Side-chain replacements in an antibody Fv against a Sushi domain-containing protein

The target is a Sushi domain-containing protein from Myripristis murdjan: MNVPSLFFAVHFIEPTYCGRPPGIENGDTRYWTSRWYYHGDTVEYTCNHKYILLGQSHKTCYDGNWIGDIRCFKAVGCGTPPPLDFGDVQSSVKNNYDHGERVEYSCQSHYTLDGQTHKTCSNGQWTGDMRCLRPCTVTLDDMRRNNIGLKYKPDSKIYSPHKDFLEFNCTTGSPDGRLAMRQQCIDGVMLLPSCQ

The starting Fv, numbered sequentially along each chain, is: VH: QVQLQQSGAELVKPGASVKLSCKASGYTFTKRAINWVRQRPEQGLEWIGWIPPGFDETQYNEKFKGKATLTTDTSSSTAYMQLSRLTSEDSAVYFCARDLTVTAIGYWGQGTLVTVSA VL: DIVMTQSPATLSVTPGDRVSLSCRASQSKKIPVHWYQQKSHESPRLLIKYADQRMSGIPSRFSGSGSGSDFTLSINSVEPEDVGVYYCQNGNFDSPTFGAGTKLELK

This is the structural model for those sequences.
Amino acid sequence: MNVPSLFFAVHFIEPTYCGRPPGIENGDTRYWTSRWYYHGDTVEYTCNHKYILLGQSHKTCYDGNWIGDIRCFKAVGCGTPPPLDFGDVQSSVKNNYDHGERVEYSCQSHYTLDGQTHKTCSNGQWTGDMRCLRPCTVTLDDMRRNNIGLKYKPDSKIYSPHKDFLEFNCTTGSPDGRLAMRQQCIDGVMLLPSCQ
Amino acid sequence: QVQLQQSGAELVKPGASVKLSCKASGYTFTKRAINWVRQRPEQGLEWIGWIPPGFDETQYNEKFKGKATLTTDTSSSTAYMQLSRLTSEDSAVYFCARDLTVTAIGYWGQGTLVTVSA
Amino acid sequence: DIVMTQSPATLSVTPGDRVSLSCRASQSKKIPVHWYQQKSHESPRLLIKYADQRMSGIPSRFSGSGSGSDFTLSINSVEPEDVGVYYCQNGNFDSPTFGAGTKLELK
């Protein structure tokens, strides 16, 4: 019997603690670190401005060793922002944007912005979905063909933005009952009521 | 369930020492550290120190070095704080509390009132 | 040492009010901020860790926000049981410090 061997077996029961977590290139721990961590404790990392985190966002203390691959790579910038049909970028356009930069868009007069108001450069790609929804155009000829006029405004060609309402009245006859006299513009389409 | 049961209130004279106890249950005592926190009347919370049972890594707030001494007895799952050379400024409620994470204190004892009076 | 400045010192409210408690750290670098609630004659209770992570069992009316040096604890509809003192904490291992607290009381 070997007494030292018996003591060795007992000694392997307890996991070891960890010291300070290692640094990473172009990144740092999110919070101030301790000199002492328990087995199973985690430490969160962040990357420097203009760098993105690849791999895990945490290292874990496992039996005295910090486990977890974390890399910070410089994010790829973006070129000019993509065009927006019936809209444009609100500010002066640069040839190059850094990762994380945002550009604001607006729609042309009478068009309605649907979706996000900005696009963001995300590692070489502009992200953010939007579109400019069409106004409805109601002409004098459109109204004359249907024997209607505008209830609250002088009869004239009008642009109604997306989701705006127009209310009509009969210029001759009475409503044919197929559609209400108050109608909503939906992306360039307004159904016009008729009078007979 | 994690529970920290602290010793009862103490009434002591200036210049004396007192030893407060904190008995832990509901978890493996050596797996998390014990904090000690002071709350004086009408004042906020003050961190006194931190002790990991079974390891020689005790840390003290500089303000309490020489005032407080933290120890543990792992066989009884009990943490202790000795306060020495007591003055009226040491009259307070003293909490023991277990770490939840490396920085957050998750489980608190009921507190021990220490009154130092002539 | 990092000083945690809480305001207001006392906040008098009516049940149903939306309230915000402010905590400002004297430094902005890498501060883990935690929030504790202490009801009368009770021990502190951890409400929010790491500025915005609500603890299990804490009602959803509590939320935290902030980064750098400015942090906020919000209660979107105060209940009578929320009366107590709220402490923010700089959780830095080397020098953890608590704010002086904000006392929440009913009108």
């Amino acid at each position: 019997m070997n007494v030292p061997s018996l003591f060795f077996a007992v000694h392997f029961i307890e996991p070891t603690y960890c010291g300070r977590p290692p640094g990473i290139e172009n990144g740092d721990t999110r919070y101030w670190t301790s000199r002492w961590y328990y087995h199973g404790d985690t430490v969160e990392y962040t990357c420097n401005h203009k760098y993105i985190l690849l791999g895990q966002s945490h290292k874990t203390c496992y039996d005295g060793n910090w486990i977890g691959d974390i890399r910070c790579f410089k994010a790829v910038g973006c070129g000019t922002p993509p065009p927006l049909d019936f809209g444009d970028v609100q500010s002066s356009v640069k040839n190059n944007y850094d990762h994380g930069e945002r550009v604001e868009y607006s729609c042309q007069s009478h068009y309605t912005l649907d979706g996000q108001t900005h696009k963001t450069c995300s590692n070489g790609q502009w992200t953010g979905d939007m579109r400019c929804l069409r106004p409805c155009t109601v002409t004098l000829d459109d109204m004359r063909r249907n024997n209607i006029g505008l209830k609250y405004k002088p009869d004239s060609k009008i642009y109604s933005p997306h989701k705006d309402f127009l209310e009509f009245n009969c210029t001759t006859g009475s409503p044919d009952g197929r559609l209400a006299m108050r109608q909503q513009c939906i992306d360039g389409v307004m159904l016009l009521p008729s009078c007979q | 369930q994690v529970q920290l049961q602290q010793s009862g209130a103490e009434l002591v004279k200036p210049g004396a020492s007192v030893k407060l106890s904190c008995k832990a249950s509901g978890y493996t005592f050596t797996k998390r550290a014990i904090n000690w926190v002071r709350q004086r009347p009408e004042q906020g919370l003050e961190w006194i120190g931190w002790i990991p049972p079974g390891f020689d890594e005790t840390q003290y707030n500089e303000k309490f070095k020489g005032k407080a001494t933290l120890t543990t007895d792992t066989s009884s799952s009990t943490a202790y704080m000795q306060l020495s050379r007591l003055t009226s400024e040491d009259s307070a409620v003293y909490f023991c509390a277990r770490d939840l994470t490396v920085t957050a204190i998750g489980y608190w004892g009921q507190g021990t009132l220490v009154t130092v009076s002539a | 040492d990092i000083v945690m400045t809480q305001s207001p010192a006392t906040l008098s409210v009516t049940p149903g009010d939306r309230v915000s408690l402010s905590c400002r750290a004297s430094q902005s670098k890498k501060i883990p901020v935690h929030w504790y609630q202490q009801k009368s004659h009770e021990s502190p209770r951890l409400l929010i860790k790491y500025a915005d992570q609500r603890m299990s069992g804490i009602p959803s009316r509590f939320s935290g926000s902030g980064s750098g040096s400015d942090f906020t604890l919000s209660i979107n509809s105060v209940e009578p049981e929320d009366v107590g003192v709220y402490y923010c904490q700089n959780g830095n291992f080397d020098s953890p410090t608590f704010g002086a607290g904000t006392k929440l009381e009913l009108k």

All structures and effects on binding come from computer predictions, and none has been confirmed by experiment.

Swap in heavy R32Y/light K30E and the Fv is predicted to bind far more weakly. In the starting design, which remains the parent sequence, heavy R32 forms a salt bridge with target D41. Light K30 forms another with target D28, hydrogen-bonds to target T29 and W32, and lies against target R30, Y31 and W32. The variant has no reliable pose, plausibly because two positive charges that paired with target carboxylates are gone.

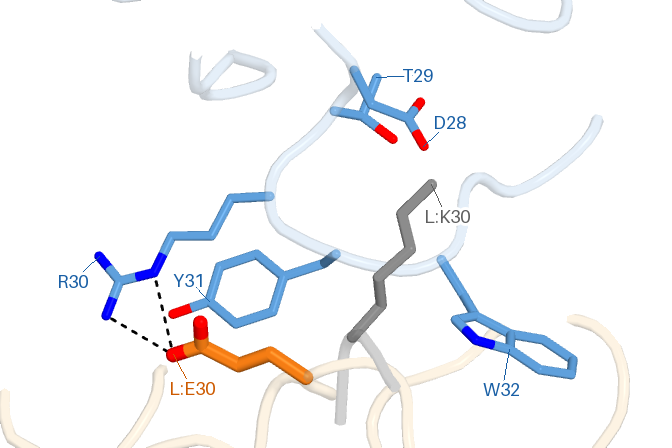
Light K30E beside target D28, T29, R30, Y31 and W32, with the old side chain gray, the new one orange and target residues blue. These views use one predicted model apiece and draw its polar contacts as dashes; the text goes by what most predictions agree on, which may be fewer bonds.

Adding heavy F55L/light A51V should make little difference to binding. Leucine rests on target Y17 and W36 as phenylalanine did, so an aromatic ring seems unnecessary there. Light V51 only grazes target Y31, and the parent sequence is kept.

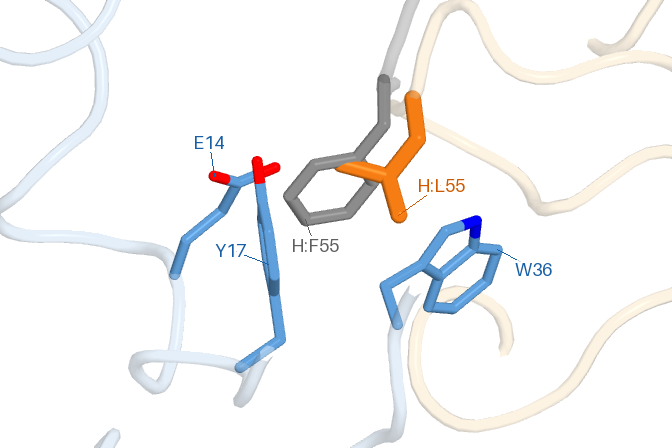
Heavy F55L with target E14, Y17 and W36.

All told, the light D52E/F93W variant is predicted to bind about as well as the parent sequence, and is set aside. Neither acid at light 52 holds a steady contact. The larger ring at light 93 extends its contact from target S34 to R35, without evident benefit.

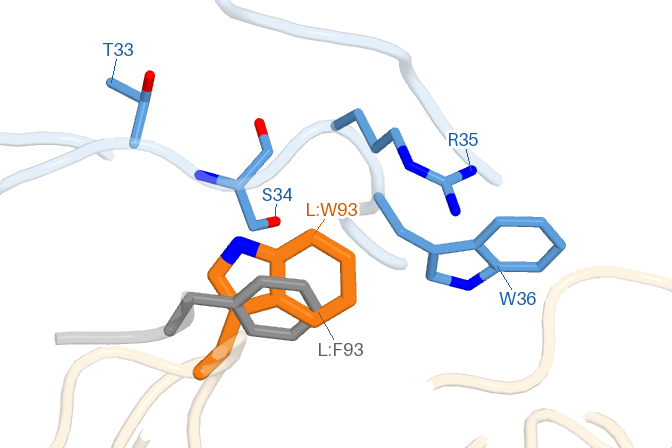
Light F93W with target T33, S34, R35 and W36.

Swap in heavy R32Y/G54R with light F93W and modelled binding strengthens, making this the parent sequence. The pose shifts. Heavy Y32 gives up the salt bridge to target D41 and packs against target Y38, which also gains a hydrogen bond from heavy D99. Heavy R54 brushes target Y17, the heavy K31 backbone bonds to that residue, and light W93 again spans target S34 and R35. Closer engagement of the two target tyrosines may outweigh some lost packing on target W36, although no single replacement can be credited.

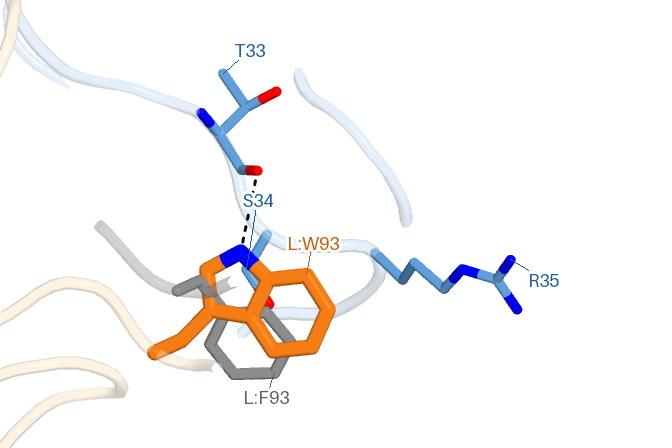
Light F93W with target T33, S34 and R35.

Adding heavy Y32G/L100M with light Y50Q should make binding much weaker. No dependable pose emerges, and the parent sequence stands. Heavy L100 had only skimmed target D41, but heavy Y32 and light Y50 lay against target Y38 and Y31, respectively. Removing both rings is a likely cause.

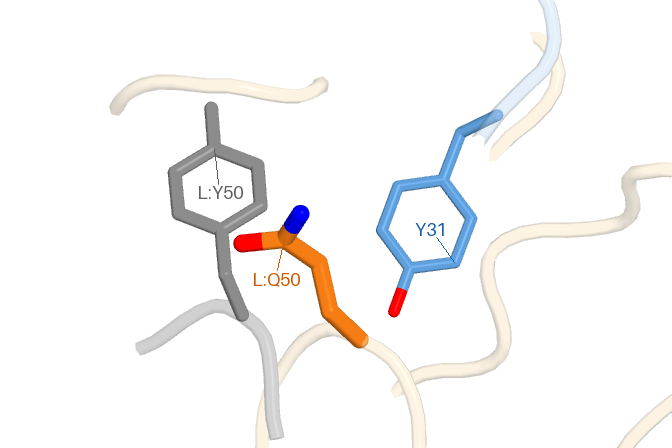
Light Y50Q with target Y31.

All told, the heavy Y32H/R54K and light K29S variant is expected to bind far more weakly, and is discarded. Heavy R54 and light K29 had only marginal contacts, with target Y17 and W32, so suspicion falls on the smaller, more polar histidine facing target Y38. Without a credible pose, this remains conjecture.

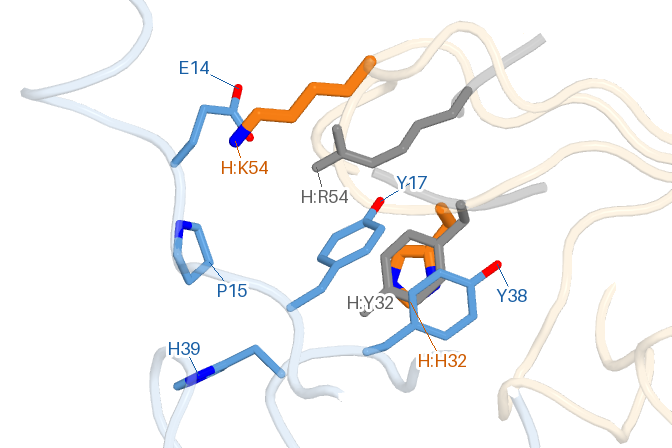
Heavy Y32H/R54K with target E14, P15, Y17, Y38 and H39.

Swap in heavy W50Q with light K30E/N92I and predicted binding weakens, so the parent sequence is retained. Glutamine scarcely reaches target W36, where tryptophan had packed. Light E30 finds a salt bridge with target R30 but loses the one to D28 and the backbone hydrogen bond to W32. Light I92 touches target W32 as asparagine did. Both variants carrying light K30E fare worse, suggesting that lysine suits this site, though neither isolates it.

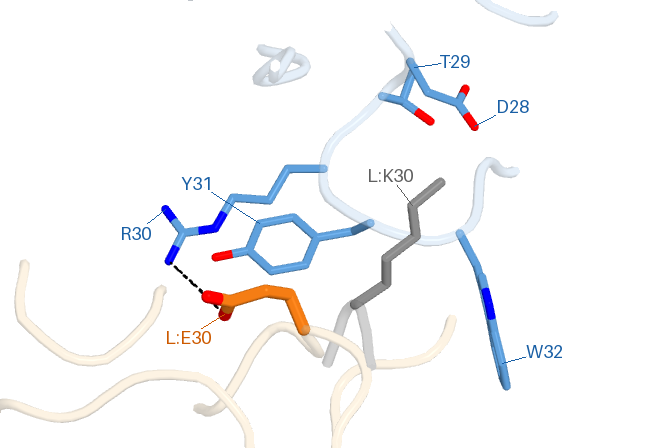
Light K30E with target D28, T29, R30, Y31 and W32.

Adding heavy Y32R/D99G with light P32A should loosen binding, and these replacements are dropped. Heavy R32 still lies on target Y38 but does not recover its original salt bridge, while light A32 keeps contact with target Y31. The clearest loss is at heavy 99, where glycine can supply neither the aspartate's hydrogen bond to target Y38 nor its packing.

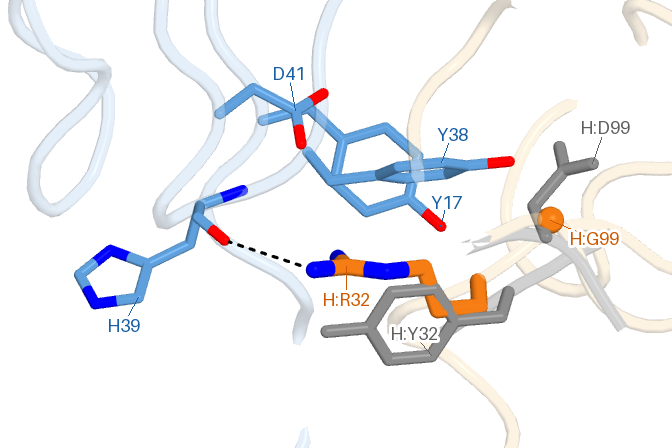
Heavy Y32R/D99G with target Y17, Y38, H39 and D41.

All told, the heavy K31L/light A51V variant is predicted to bind more strongly, and becomes the parent sequence. Leucine preserves the lysine's packing on target E14 and its backbone hydrogen bond to Y17, so a positive charge appears dispensable here. Light V51 packs on target Y31, which alanine hardly reached, and heavy T30 gains a hydrogen bond to target E14. Snugger nonpolar contact may help, but light A51V brought no gain in its earlier pairing.

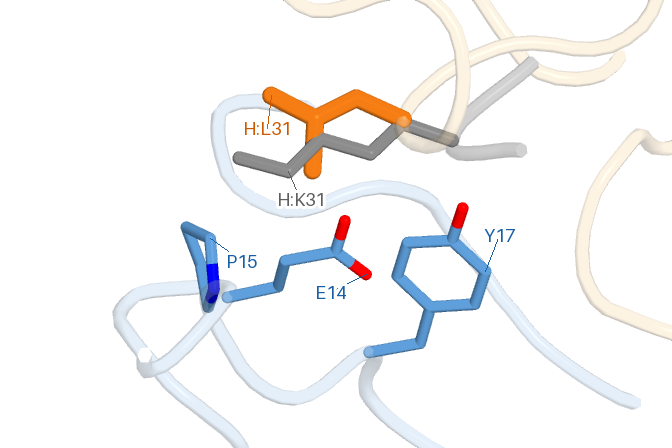
Heavy K31L with target E14, P15 and Y17.

Swap in heavy L31F/light Y50F and computed binding stays about level, leaving the parent sequence in place. Heavy F31 stops packing on target E14 but keeps the backbone bond to Y17. Light F50 retains both packing and a backbone hydrogen bond with target Y31, implying that the tyrosine hydroxyl contributes little.

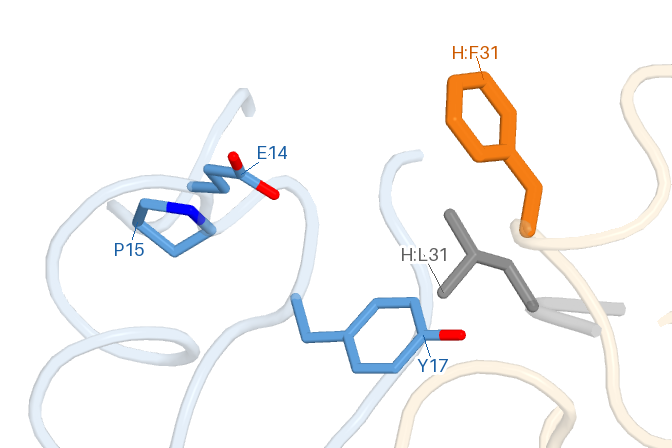
Heavy L31F with target E14, P15 and Y17.

Adding heavy P52L/F55L should tighten binding, and this variant takes over as the parent sequence. Heavy P52 has no steady contact in the outgoing parent, whereas leucine reaches target Y17 and W36. Heavy L55 keeps the phenylalanine's contacts with those same rings, and heavy L31 now also meets target P15. Since heavy F55L was earlier part of a neutral pair, the added hydrophobic coverage from heavy L52 is the likelier source of the gain, perhaps with help from its neighbor.

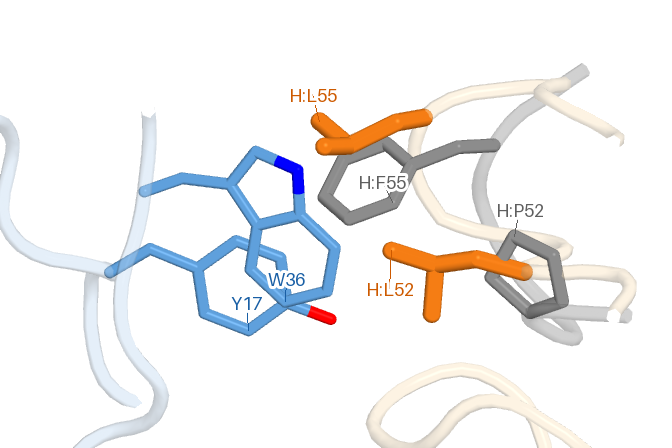
Heavy P52L/F55L with target Y17 and W36.

All told, the heavy R54W/D99S/L100R variant is predicted to bind much more weakly, and is rejected. In the parent sequence, heavy R54 now forms a salt bridge with target E14 and packs on Y17, while heavy D99 bonds to target Y38. Tryptophan cannot pair with the acid, serine may be too short for the tyrosine, and arginine brings charge where heavy L100 only grazed target Y38 and D41. No reliable pose is available to separate these explanations.

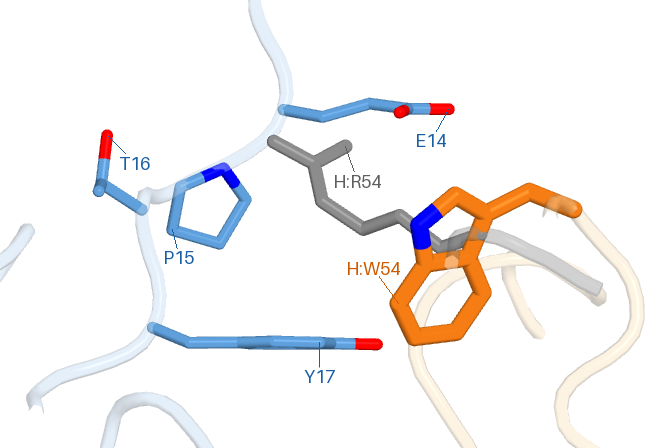
Heavy R54W, laid onto the parent's pose, with target E14, P15, T16 and Y17.

Swap in light D52E/M55E/N92Q and expected binding is essentially unchanged, as is the choice of parent sequence. Light D52 by now forms a salt bridge with target R30. Glutamate keeps it but approaches the like charge of target E44. Light 55 and 92 make no steady contact before or after.

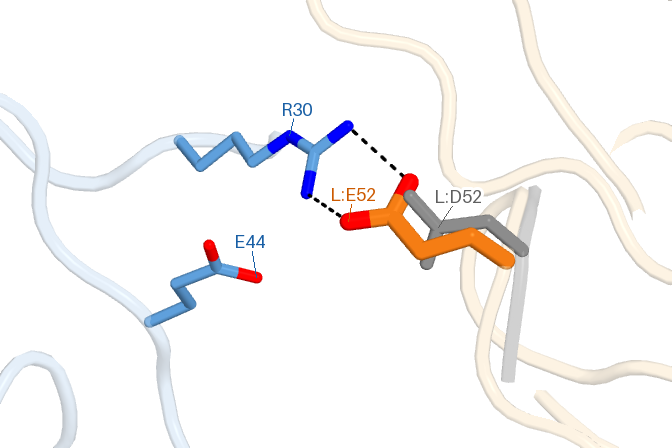
Light D52E with target R30 and E44.

Adding heavy I105L/light D52E should leave binding much the same, and neither is adopted. Heavy 105 has no lasting contact with either side chain, and light E52 again pairs with target R30 close to E44. Heavy T101 gains a hydrogen bond to target D41 while some packing is lost elsewhere, changes that may offset each other.

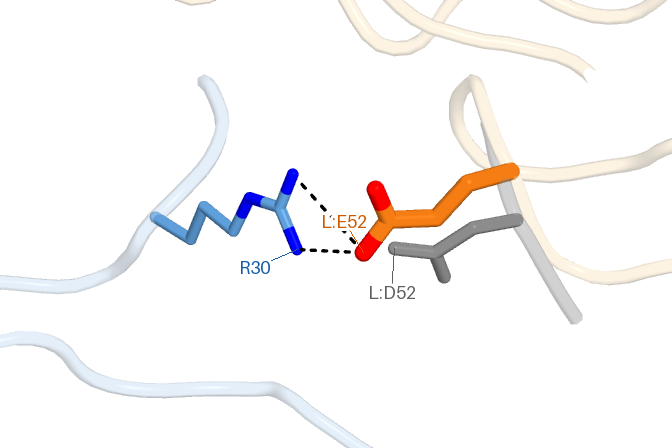
Light D52E with target R30.

All told, the heavy L31I/light N92Q variant is predicted to bind about as strongly as the parent sequence, which is kept. Isoleucine holds the backbone bond to target Y17 but loses packing on E14 and P15, and the heavy R54 salt bridge also lapses. Light Q92 gains contact with target W32. These contacts do not fully explain why the losses cost so little.

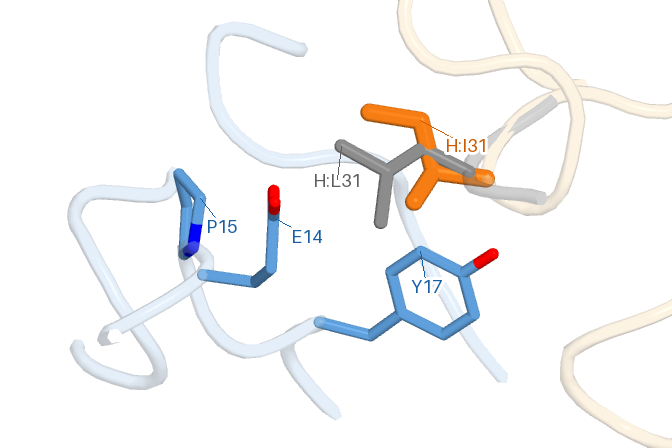
Heavy L31I with target E14, P15 and Y17.

The best design carries heavy K31L/R32Y/P52L/G54R/F55L and light A51V/F93W. It is predicted to bind far more strongly than the starting Fv, with moderate confidence in the modelled interface.

Its sequence is: VH: QVQLQQSGAELVKPGASVKLSCKASGYTFTLYAINWVRQRPEQGLEWIGWILPRLDETQYNEKFKGKATLTTDTSSSTAYMQLSRLTSEDSAVYFCARDLTVTAIGYWGQGTLVTVSA VL: DIVMTQSPATLSVTPGDRVSLSCRASQSKKIPVHWYQQKSHESPRLLIKYVDQRMSGIPSRFSGSGSGSDFTLSINSVEPEDVGVYYCQNGNWDSPTFGAGTKLELK

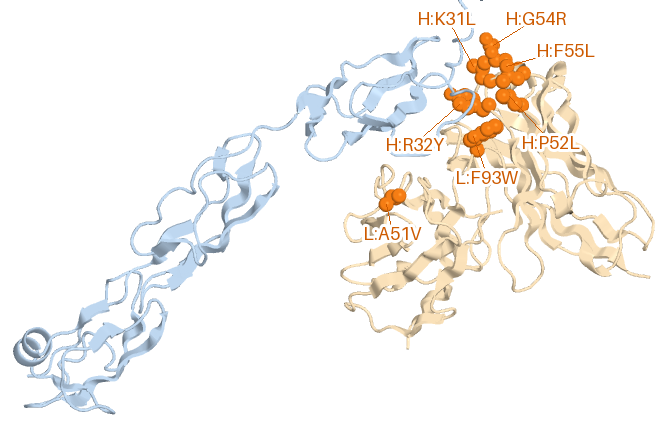
The final complex, with the target pale blue, the Fv pale orange and side chains that differ from the start as orange spheres.

The predictions favor a binder that covers this target's aromatic side chains. Target Y17 and W36 are served by leucines at heavy 52 and 55, with heavy W50 also on W36. Target Y38 takes a tyrosine at heavy 32, packing from heavy V102, and hydrogen bonds from heavy D99 and the heavy A33 backbone. Target Y31 suits tyrosine or phenylalanine at light 50, flanked by light P32 and V51, while light W93 covers target S34 and R35. Around this packing, the favored design matches charges: light K30 with target D28, heavy R54 with target E14, light D52 with target R30, and heavy E57 with target R35. Heavy 31 accepts several hydrophobic side chains, all keeping its backbone bond to target Y17.

The changes to avoid, each tested only in combination, are reversing the charge at light 30, removing the aspartate at heavy 99, giving up tyrosine at heavy 32 or arginine at heavy 54, and putting glutamine in place of the ring at position 50 of either chain.